# Reading the interface between a minibinder and SecB

The target, preprotein translocase subunit SecB from Hallerella: MEAQAPAFSLKRYWFDDIVLTSKGFVPNENIRVDFGPKCIFSKSSHSAILEVTFTASTGSVEKPFFRVKCCGEYVFGESVKTVSDIPDFFYANGIAIIYPYLRAYVSLVSQQANFGCAIILPLSNLSGIKDFVKKNTTEID

The starting binder, 67 residues long: MPSARERRRARKRRLLRELQRREDALAQYVMDAQGGEGRPLTDEEFEDVEDALEEIQELAERIARIQ

The predicted pose of the binder on its target:
């Protein structure tokens, strides 16, 4: 049973819109992290791009010192023709697939930047993120 | 002939490839666990994901310390 072809598969992932600056970073303040999930479904390609935008700030959330968008392109089977056909489990499972890439990237980059902003993302309740992704899912063509 | 710096760069590249392999394996684990019909991961499968995440994080931190 578990050897069956998956309901969707990750075609590729990438990082985009990367900003890391010491401007706006205040040493020895608590770092607030935020995630902005988004999904864009393409009818013509039977695929979705799942995006998770990570931001980190000290003090003002309007002035993050670190931002990274992690993108995953997922392909679906023929039964998914419109955004309403996307199964609910995709949002939780899709996030679980790309979150490890984002977590490792954030840890590596923040530590290598070497201005005291090292960030280790906590293990998170991935199911809580799925509702935000579904709410922000849009359809093109 | 390779300098100490060249050896550190080579070690870092090997560890980054290993990190990539572990990340890809975890992604494949999640895709396989849901099966052909698809389903949410079980609590046990999420625990496996969390365990793998910790191993991946430890490797990422080791790589980050290479000068």
């Amino acid at each position: 049973m578990e050897a069956q072809a998956p309901a969707f598969s990750l075609k590729r992932y990438w990082f985009d819109d990367i900003v890391l600056t010491s401007k706006g970073f205040v040493p020895n303040e608590n770092i607030r992290v935020d995630f902005g999930p988004k999904c864009i479904f393409s009818k013509s390609s039977h695929s979705a791009i799942l995006e998770v935008t990570f931001t980190a700030s000290t003090g003002s959330v309007e002035k993050p010192f670190f931002r990274v968008k992690c993108c995953g392109e997922y392909v679906f089977g023929e039964s998914v023709k419109t955004v309403s056909d996307i199964p609910d489990f995709f949002y939780a499972n899709g996030i679980a697939i790309i979150y490890p890439y984002l977590r490792a990237y954030v840890s590596l980059v923040s530590q290598q930047a070497n201005f005291g902003c090292a960030i280790i993302l906590p293990l998170s309740n991935l199911s809580g993120i799925k509702d935000f992704v579904k709410k922000n899912t849009t359809e093109i063509d | 002939m390779p300098s100490a710096r060249e050896r550190r760069r080579a070690r870092k590249r090997r560890l980054l490839r290993e990190l990539q392999r572990r990340e890809d394996a975890l992604a494949q684990y999640v895709m396989d666990a849901q099966g052909g019909e698809g389903r949410p991961l079980t609590d046990e499968e999420f625990e496996d994901v969390e365990d793998a995440l910790e191993e991946i994080q430890e490797l990422a931190e080791r790589i980050a310390r290479i000068q």

The site on SecB combines a helical surface running from Phe89 to Gln112, an N-terminal stretch from Gln4 to Tyr13, and loop residues including Ile120 and Leu123. The binder meets it with two helices and the loop between them.

All structures and binding effects here are computed, not measured, and may be mistaken. Each mutant is made from, and compared with, the best design so far, called the working design.

## 1. Positions 36 and 46

Q: What happens with alanine in place of the binder's loop residue Gly36, together with tyrosine in place of Phe46 in helix 2?

A: The pair is predicted to be helpful, and this mutant becomes the working design. Gly36 only grazes the target from Gln4 to Ala7, whereas alanine's methyl group rests against Gln4. Phe46 packs against the target's Leu126, while the more polar tyrosine just brushes Ala92, Asn93 and Leu126. Neither swap is tested alone, so neither can take the credit.

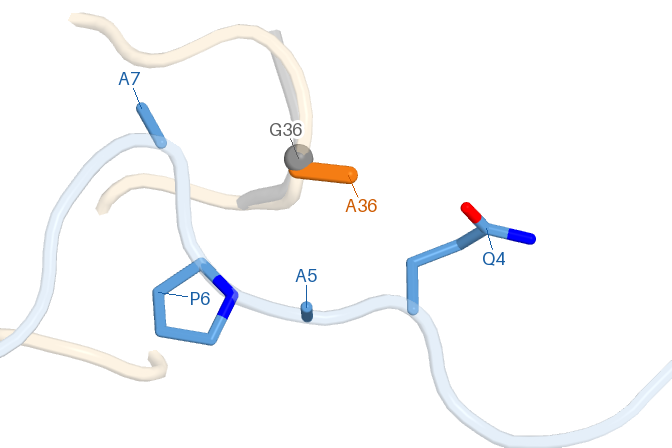
Alanine in place of Gly36 beside target residues Gln4 to Ala7, with the old side chain gray, the new one orange and the target's residues blue. Here and below, any dashes link polar atoms that lie close in one sampled model; only those that persist from model to model count as bonds in the text.

## 2. Position 60

Q: How does the binder fare with leucine in place of Ala60, in helix 2?

A: It is more likely to bind, by the model, and the swap is carried forward. Alanine reaches the target's Leu108; leucine reaches Ala104 as well. Covering more of this nonpolar patch probably outweighs the losses nearby: the binder's Gln57 gives up a hydrogen bond to Ser107, and its Ile63 and Ala64 leave the target's Leu108 and Gln111, respectively.

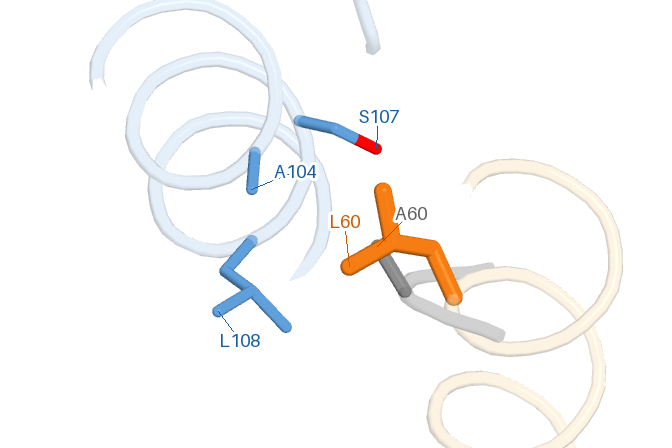
Leucine in place of Ala60, with the target's Ala104, Ser107 and Leu108.

## 3. Position 61

Q: What does proline in place of Glu61 do to the binder's second helix?

A: The swap is computed to be strongly unfavorable and is dropped. Glutamate skims the target's Ile120 and proline skims Gln111, which the binder's Ala64 also regains. Such small shifts explain little. More likely proline, which has no backbone amide hydrogen to donate, disturbs the helix right beside Leu60.

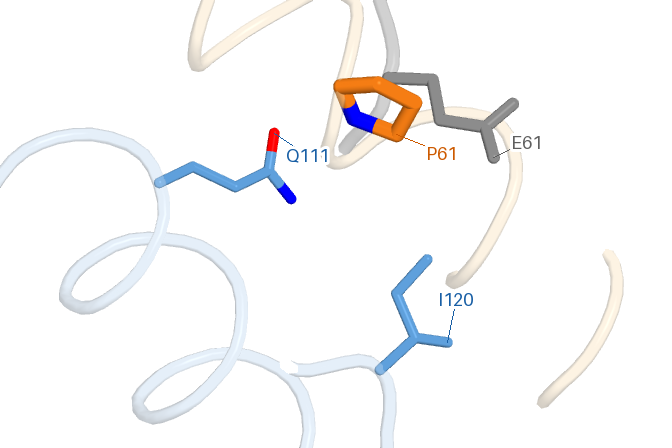
Proline in place of Glu61, with the target's Gln111 and Ile120.

## 4. Position 50

Q: What is the effect of tyrosine in place of Glu50, in helix 2?

A: It is predicted to be harmless, with no real gain, so Glu50 stays. Glutamate has only glancing contact with the target's Leu123, while the ring lies against Leu123 and Leu126. The binder's Ala36 gains a backbone hydrogen bond to Ala7, but its Leu53 loses the target's Tyr99. These gains and losses may simply cancel.

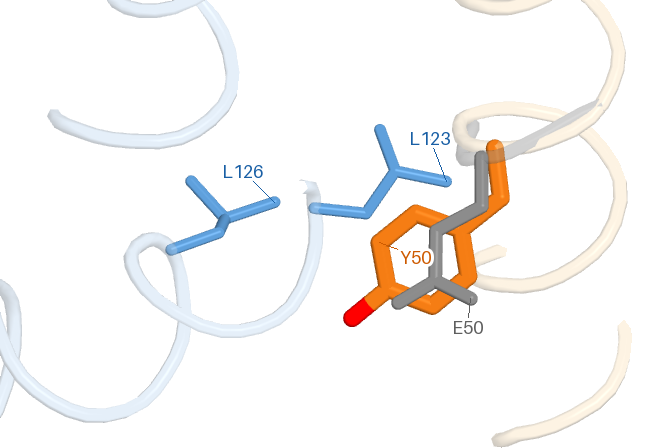
Tyrosine in place of Glu50, with the target's Leu123 and Leu126.

## 5. Position 57

Q: How does phenylalanine in place of Gln57, also in helix 2, turn out?

A: This mutant is far less likely to bind, by the model, and is set aside. Glutamine lies against the target's Ile120; with phenylalanine, the binder cannot be placed reliably. A rigid ring may suit isoleucine chemically yet fit poorly near the target's polar Arg103 and Ser107.

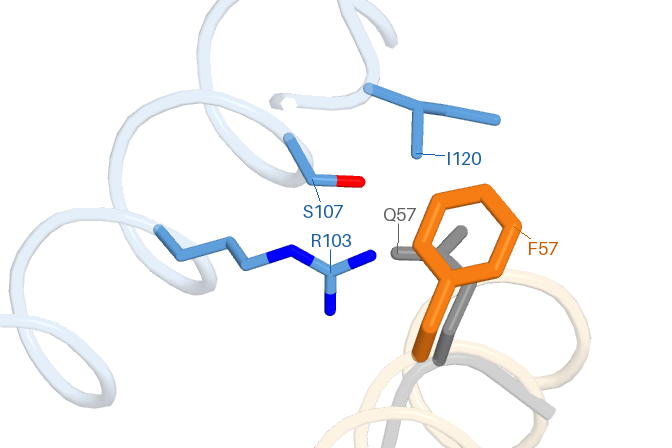
Phenylalanine in place of Gln57, laid onto the earlier design's pose, with the target's Arg103, Ser107 and Ile120.

## 6. Position 23

Q: What follows from tyrosine in place of Glu23, in helix 1?

A: The prediction is that it is very harmful, and Glu23 is retained. Glutamate packs against the target's Tyr101, but the mutant has no dependable pose. Although aromatic rings often pair well, this spot may need a slimmer, more flexible side chain.

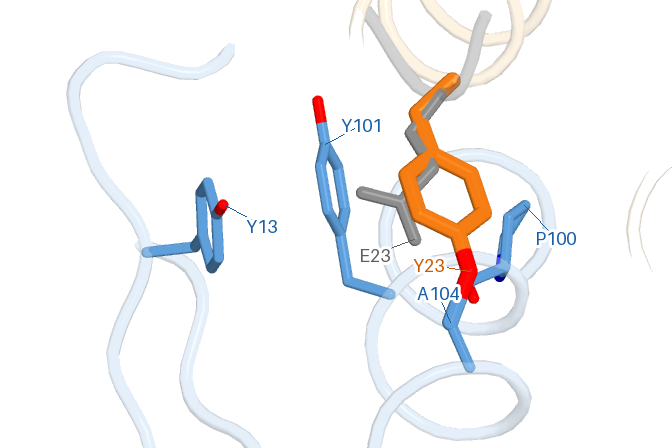
Tyrosine in place of Glu23, with the target's Tyr13, Pro100, Tyr101 and Ala104.

## 7. Position 26

Q: What about lysine in place of Leu26, one turn further along helix 1?

A: Lysine is computed to be highly unfavorable, so leucine remains. Both side chains touch the target's Pro100, and the contacts alone do not explain the drop. A plausible cost is bringing a charge against proline's nonpolar ring, where it has no partner.

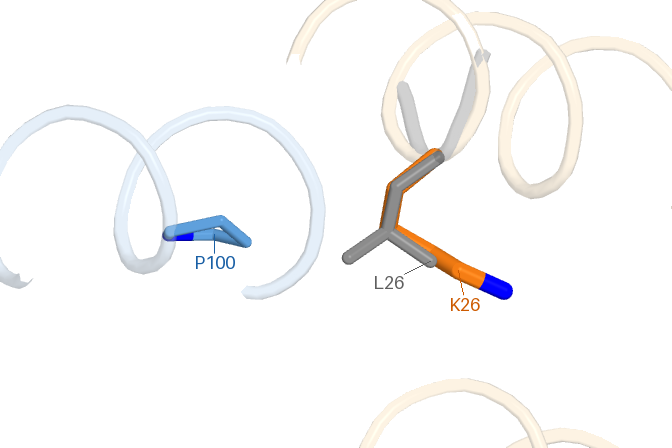
Lysine in place of Leu26, with the target's Pro100.

## 8. Position 41

Q: How does the binder respond to lysine in place of Leu41, in its loop?

A: Binding becomes much less likely, by the model, and the swap is discarded. Leucine sits against the target's Asn93, while the lysine mutant yields no trustworthy pose. Leucine may help seat the loop by tucking in, away from water, which is costly for a charged residue.

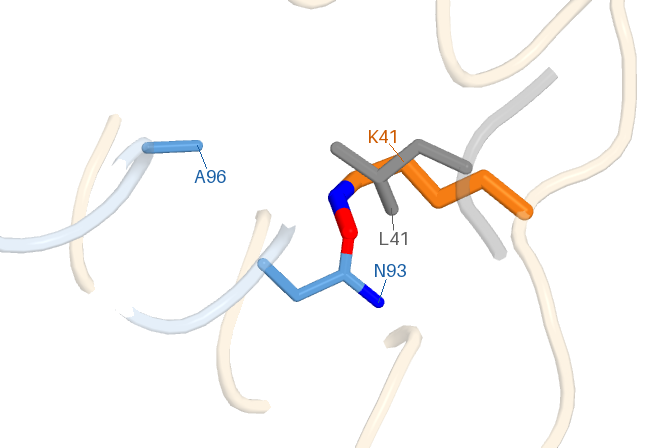
Lysine in place of Leu41, with the target's Asn93 and Ala96.

## 9. Position 34

Q: What comes of leucine in place of Gln34, at the end of helix 1?

A: It is predicted to be very harmful and is not kept. Glutamine packs against the target's Phe8 and hydrogen-bonds to Asn93. Leucine touches Phe8, Phe89 and Asn93 but cannot make that bond, and the binder's Met31 loses the target's Ile97. Nonpolar chemistry should suit the phenylalanines, so leucine's branched shape may be the difficulty.

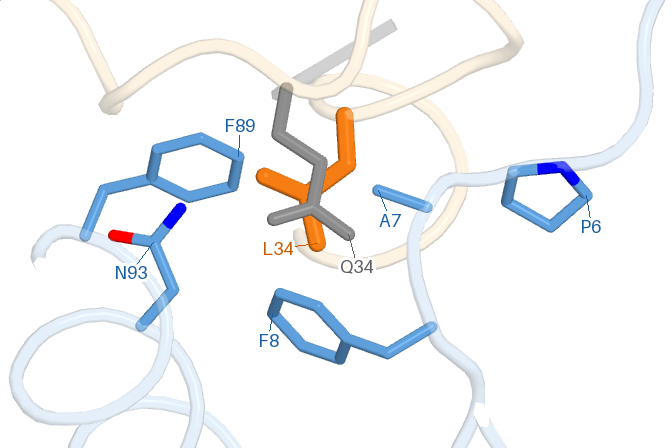
Leucine in place of Gln34, with target residues including Phe8, Phe89 and Asn93.

## 10. Position 19

Q: How does tyrosine in place of Leu19, in helix 1, compare?

A: The computed effect is strongly unfavorable, leaving the working design as it is. Leucine rests on the target's small Ala104, and with tyrosine the model finds no convincing arrangement. The longer, flat side chain probably crowds a space that leucine fills comfortably.

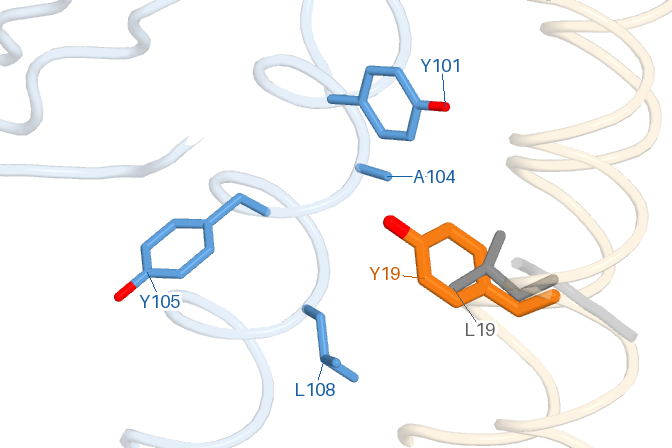
Tyrosine in place of Leu19, with the target's Tyr101, Ala104, Tyr105 and Leu108.

## 11. Position 30

Q: What happens with arginine in place of Val30, in helix 1?

A: By the model, the mutant is far less likely to bind, so valine stays. Valine nestles against the target's Ala96 and Ile97, whereas arginine leaves the pose uncertain. Both its length and its charge seem ill suited to this close, hydrophobic contact.

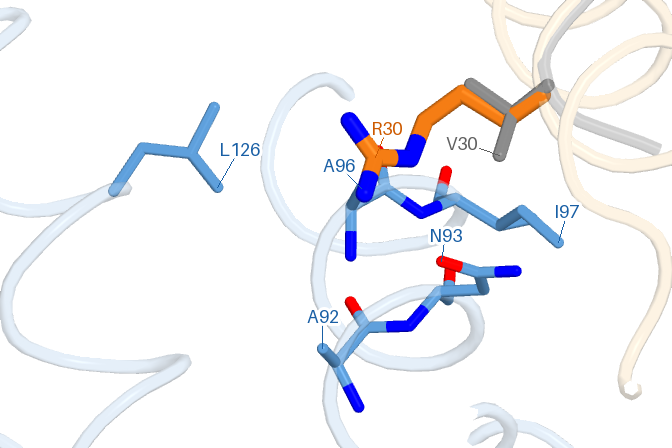
Arginine in place of Val30, laid onto the earlier design's pose, with target residues including Asn93, Ala96 and Ile97.

## 12. Position 34

Q: What is the result of arginine in place of Gln34, where helix 1 ends?

A: This swap is predicted to be severely harmful and is dropped. Glutamine contacts the target's Phe8 and Asn93, but no reliable complex emerges with arginine. It can donate hydrogen bonds too, yet its bulky, charged tip may not fit among these uncharged neighbors.

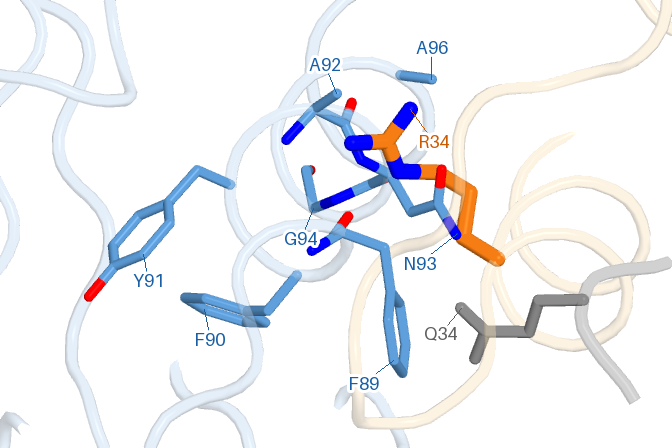
Arginine in place of Gln34, laid onto the earlier design's pose, with target residues including Phe89, Ala92 and Asn93.

## 13. Positions 31 and 57

Q: How does glutamate in place of Met31, in helix 1, fare alongside phenylalanine in place of Gln57, in helix 2?

A: Together they are computed to be highly unfavorable, and neither is kept. Met31 touches the target's Pro6, Ser9, Leu10 and Ile97, and Gln57 touches Ile120; the mutant has no credible pose. A charge may suit that largely nonpolar patch poorly, but Phe57 alone already does severe damage, so glutamate's share is unknown.

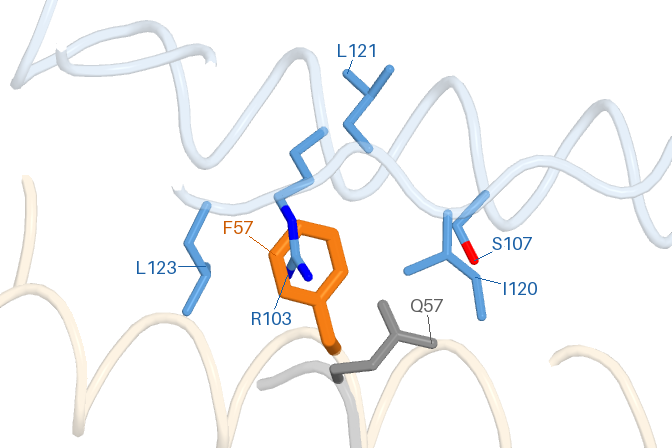
Phenylalanine in place of Gln57, laid onto the earlier design's pose, with target residues including Arg103, Ser107 and Ile120.

## 14. Position 31

Q: What does leucine in place of Met31, in helix 1, do?

A: It is predicted to be about neutral, and methionine stays. Leucine keeps the target's Ile97 and trades Pro6, Ser9 and Leu10 for Phe8, while the binder's Ala36 gains a backbone hydrogen bond to Ala7. In this setting, one hydrophobic arrangement appears to serve as well as the other.

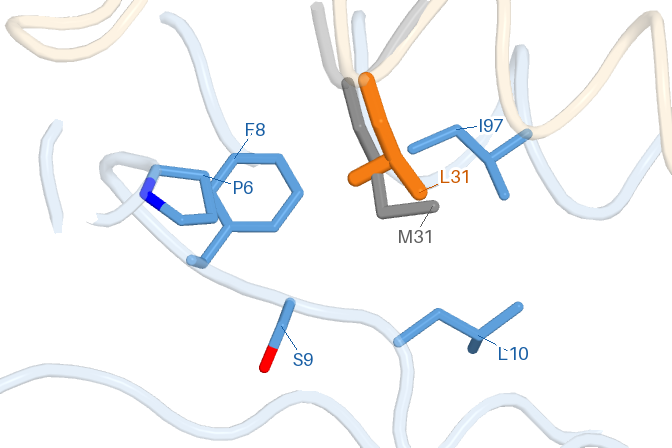
Leucine in place of Met31, with the target's Pro6, Phe8, Ser9, Leu10 and Ile97.

## 15. Position 34

Q: How does methionine in place of Gln34, at the end of helix 1, turn out?

A: The swap is computed to be favorable and joins the working design. Methionine keeps the target's Phe8, adds Phe89 and packs against Asn93 without glutamine's hydrogen bond. Elsewhere, the binder's Met31, Leu41 and Tyr46 lose their packing against Ile97, Asn93 and Leu126, respectively.

Leucine at 34 reaches the same target residues with a very different outcome, so the contacts do not settle the matter. Perhaps an unbranched, flexible, uncharged chain, which glutamine also offers, fits best here.

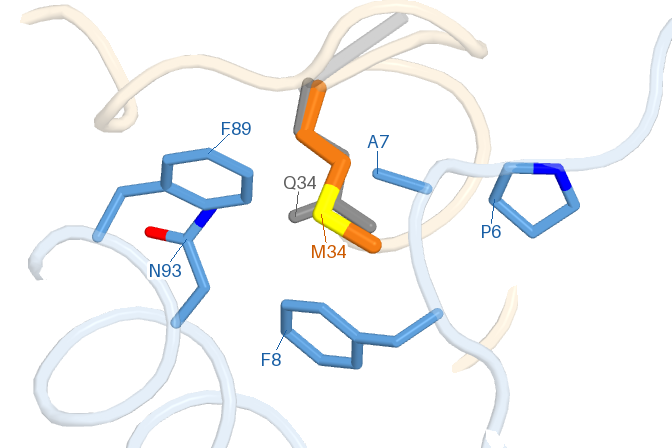
Methionine in place of Gln34, with target residues including Phe8, Phe89 and Asn93.

## 16. Position 39

Q: What is the effect of proline in place of Arg39, in the binder's loop?

A: The mutant is much less likely to bind, by the model, and Arg39 remains. The backbone hydrogen bond to the target's Asn93 survives, and the binder's Met31 even regains Ile97, so the contacts offer no explanation. Another proline just before Pro40 may restrict the loop too much.

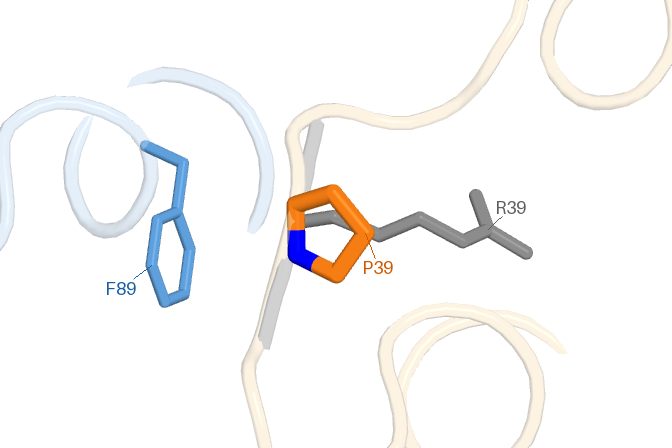
Proline in place of Arg39, with the target's Phe89.

## 17. Position 31

Q: What does leucine in place of Met31 do now that Met34 sits a turn away?

A: This time it is predicted to be harmful, and it is not adopted. Leucine keeps the target's Pro6 and exchanges Ser9 and Leu10 for Phe8 and Ile97, while the binder's Met34 picks up Ala7. Both binder side chains now lean on Phe8 and may compete for room. A swap's value can depend on its neighbors.

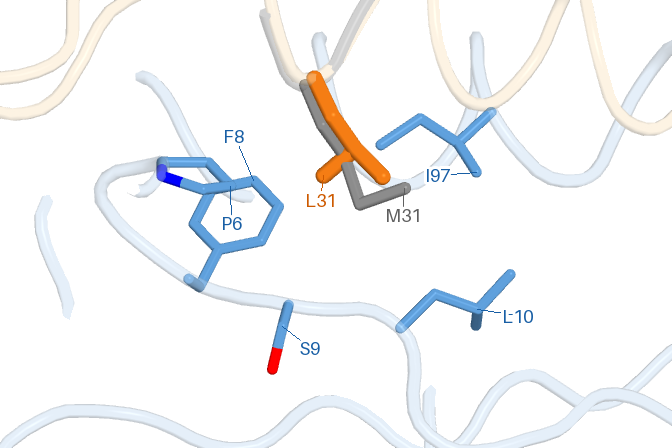
Leucine in place of Met31, with the target's Pro6, Phe8, Ser9, Leu10 and Ile97.

## 18. Positions 31 and 57

Q: What follows from tyrosine in place of Met31, in helix 1, combined with phenylalanine in place of Gln57, in helix 2?

A: The combination is computed to be strongly unfavorable and is set aside. Met31 lies against the target's Pro6, Ser9 and Leu10, and Gln57 against Ile120, but the mutant cannot be positioned with confidence. Phe57 could account for this by itself, leaving the effect of Tyr31 unresolved.

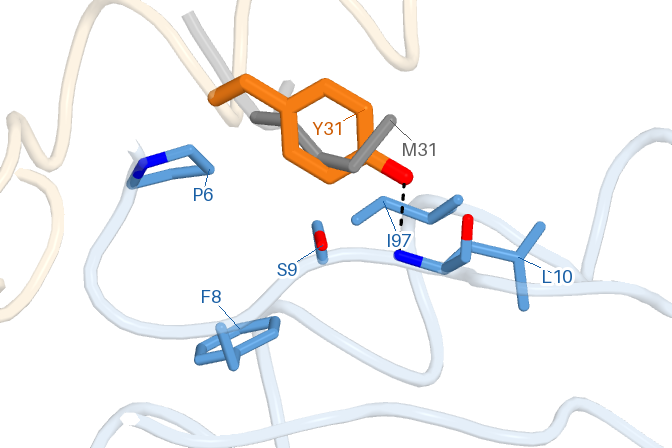
Tyrosine in place of Met31, with the target's Pro6, Phe8, Ser9, Leu10 and Ile97.

## 19. Position 35

Q: How does the binder fare with alanine in place of Gly35, at the start of its loop?

A: Alanine is predicted to be very harmful, so glycine stays. Gly35 makes a backbone-to-backbone hydrogen bond with the target's Ala7; alanine loses it and presses against Pro6. The binder's Met31 leaves Pro6, and its Ala36 leaves Gln4. Renewed contacts from the binder's Lys12, Met31 and Tyr46 to Gln112, Ile97 and Leu126 do not compensate. The turn may need backbone angles that glycine adopts most easily.

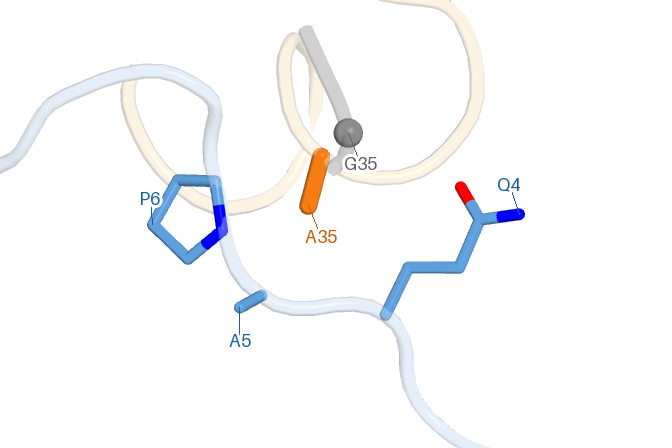
Alanine in place of Gly35, with the target's Gln4, Ala5 and Pro6.

## The resulting design

The best design overall is mutant 15: MPSARERRRARKRRLLRELQRREDALAQYVMDAMGAEGRPLTDEEYEDVEDALEEIQELLERIARIQ

It carries methionine in place of Gln34, alanine in place of Gly36, tyrosine in place of Phe46 and leucine in place of Ala60. By the model, it is far more likely to bind than the starting binder, and its interface is predicted with confidence.

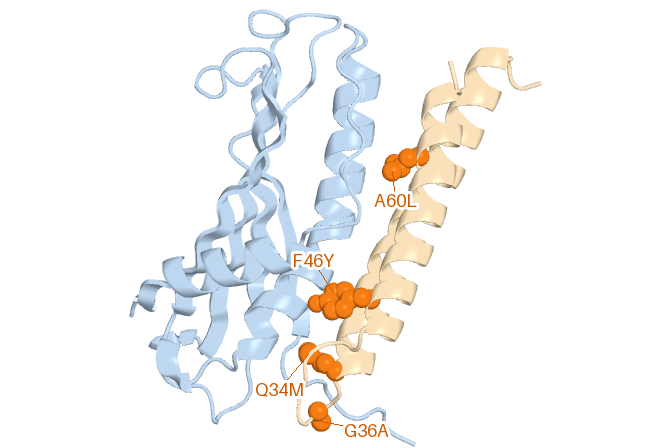
The whole final complex, with the target pale blue, the binder pale orange and the side chains that differ from the start as orange spheres.

## What SecB wants from a binder

Along the target's helical surface, the predictions favor aliphatic side chains of moderate size: binder Leu19 and Leu60 on Ala104, Leu26 on Pro100 and Val30 on Ile97. The binder's Leu16 and Leu53 add packing, and its Gln20 and Asp24 hydrogen-bond to the target's Tyr13 and Tyr101, though these four are never varied. Slender polar chains are preferred to the rings tried at binder positions 23 and 57.

Near the target's N-terminal stretch, the predictions favor flexible methionines at 31 and 34, with Met34 meeting Phe8 and Phe89. Gly35 pairs with the backbone of the target's Ala7, while the backbones of Arg39 and Leu41 bond to Asn93. Ala36 and Tyr46 are supported only as a pair, and position 50 accepts glutamate or tyrosine.

The predictions argue against positive charge at binder positions 26, 30, 34 and 41, aromatic bulk at 19, 23 and 57, proline at 39 and 61, leucine at 34 or at 31 alongside Met34, and even a methyl group at 35.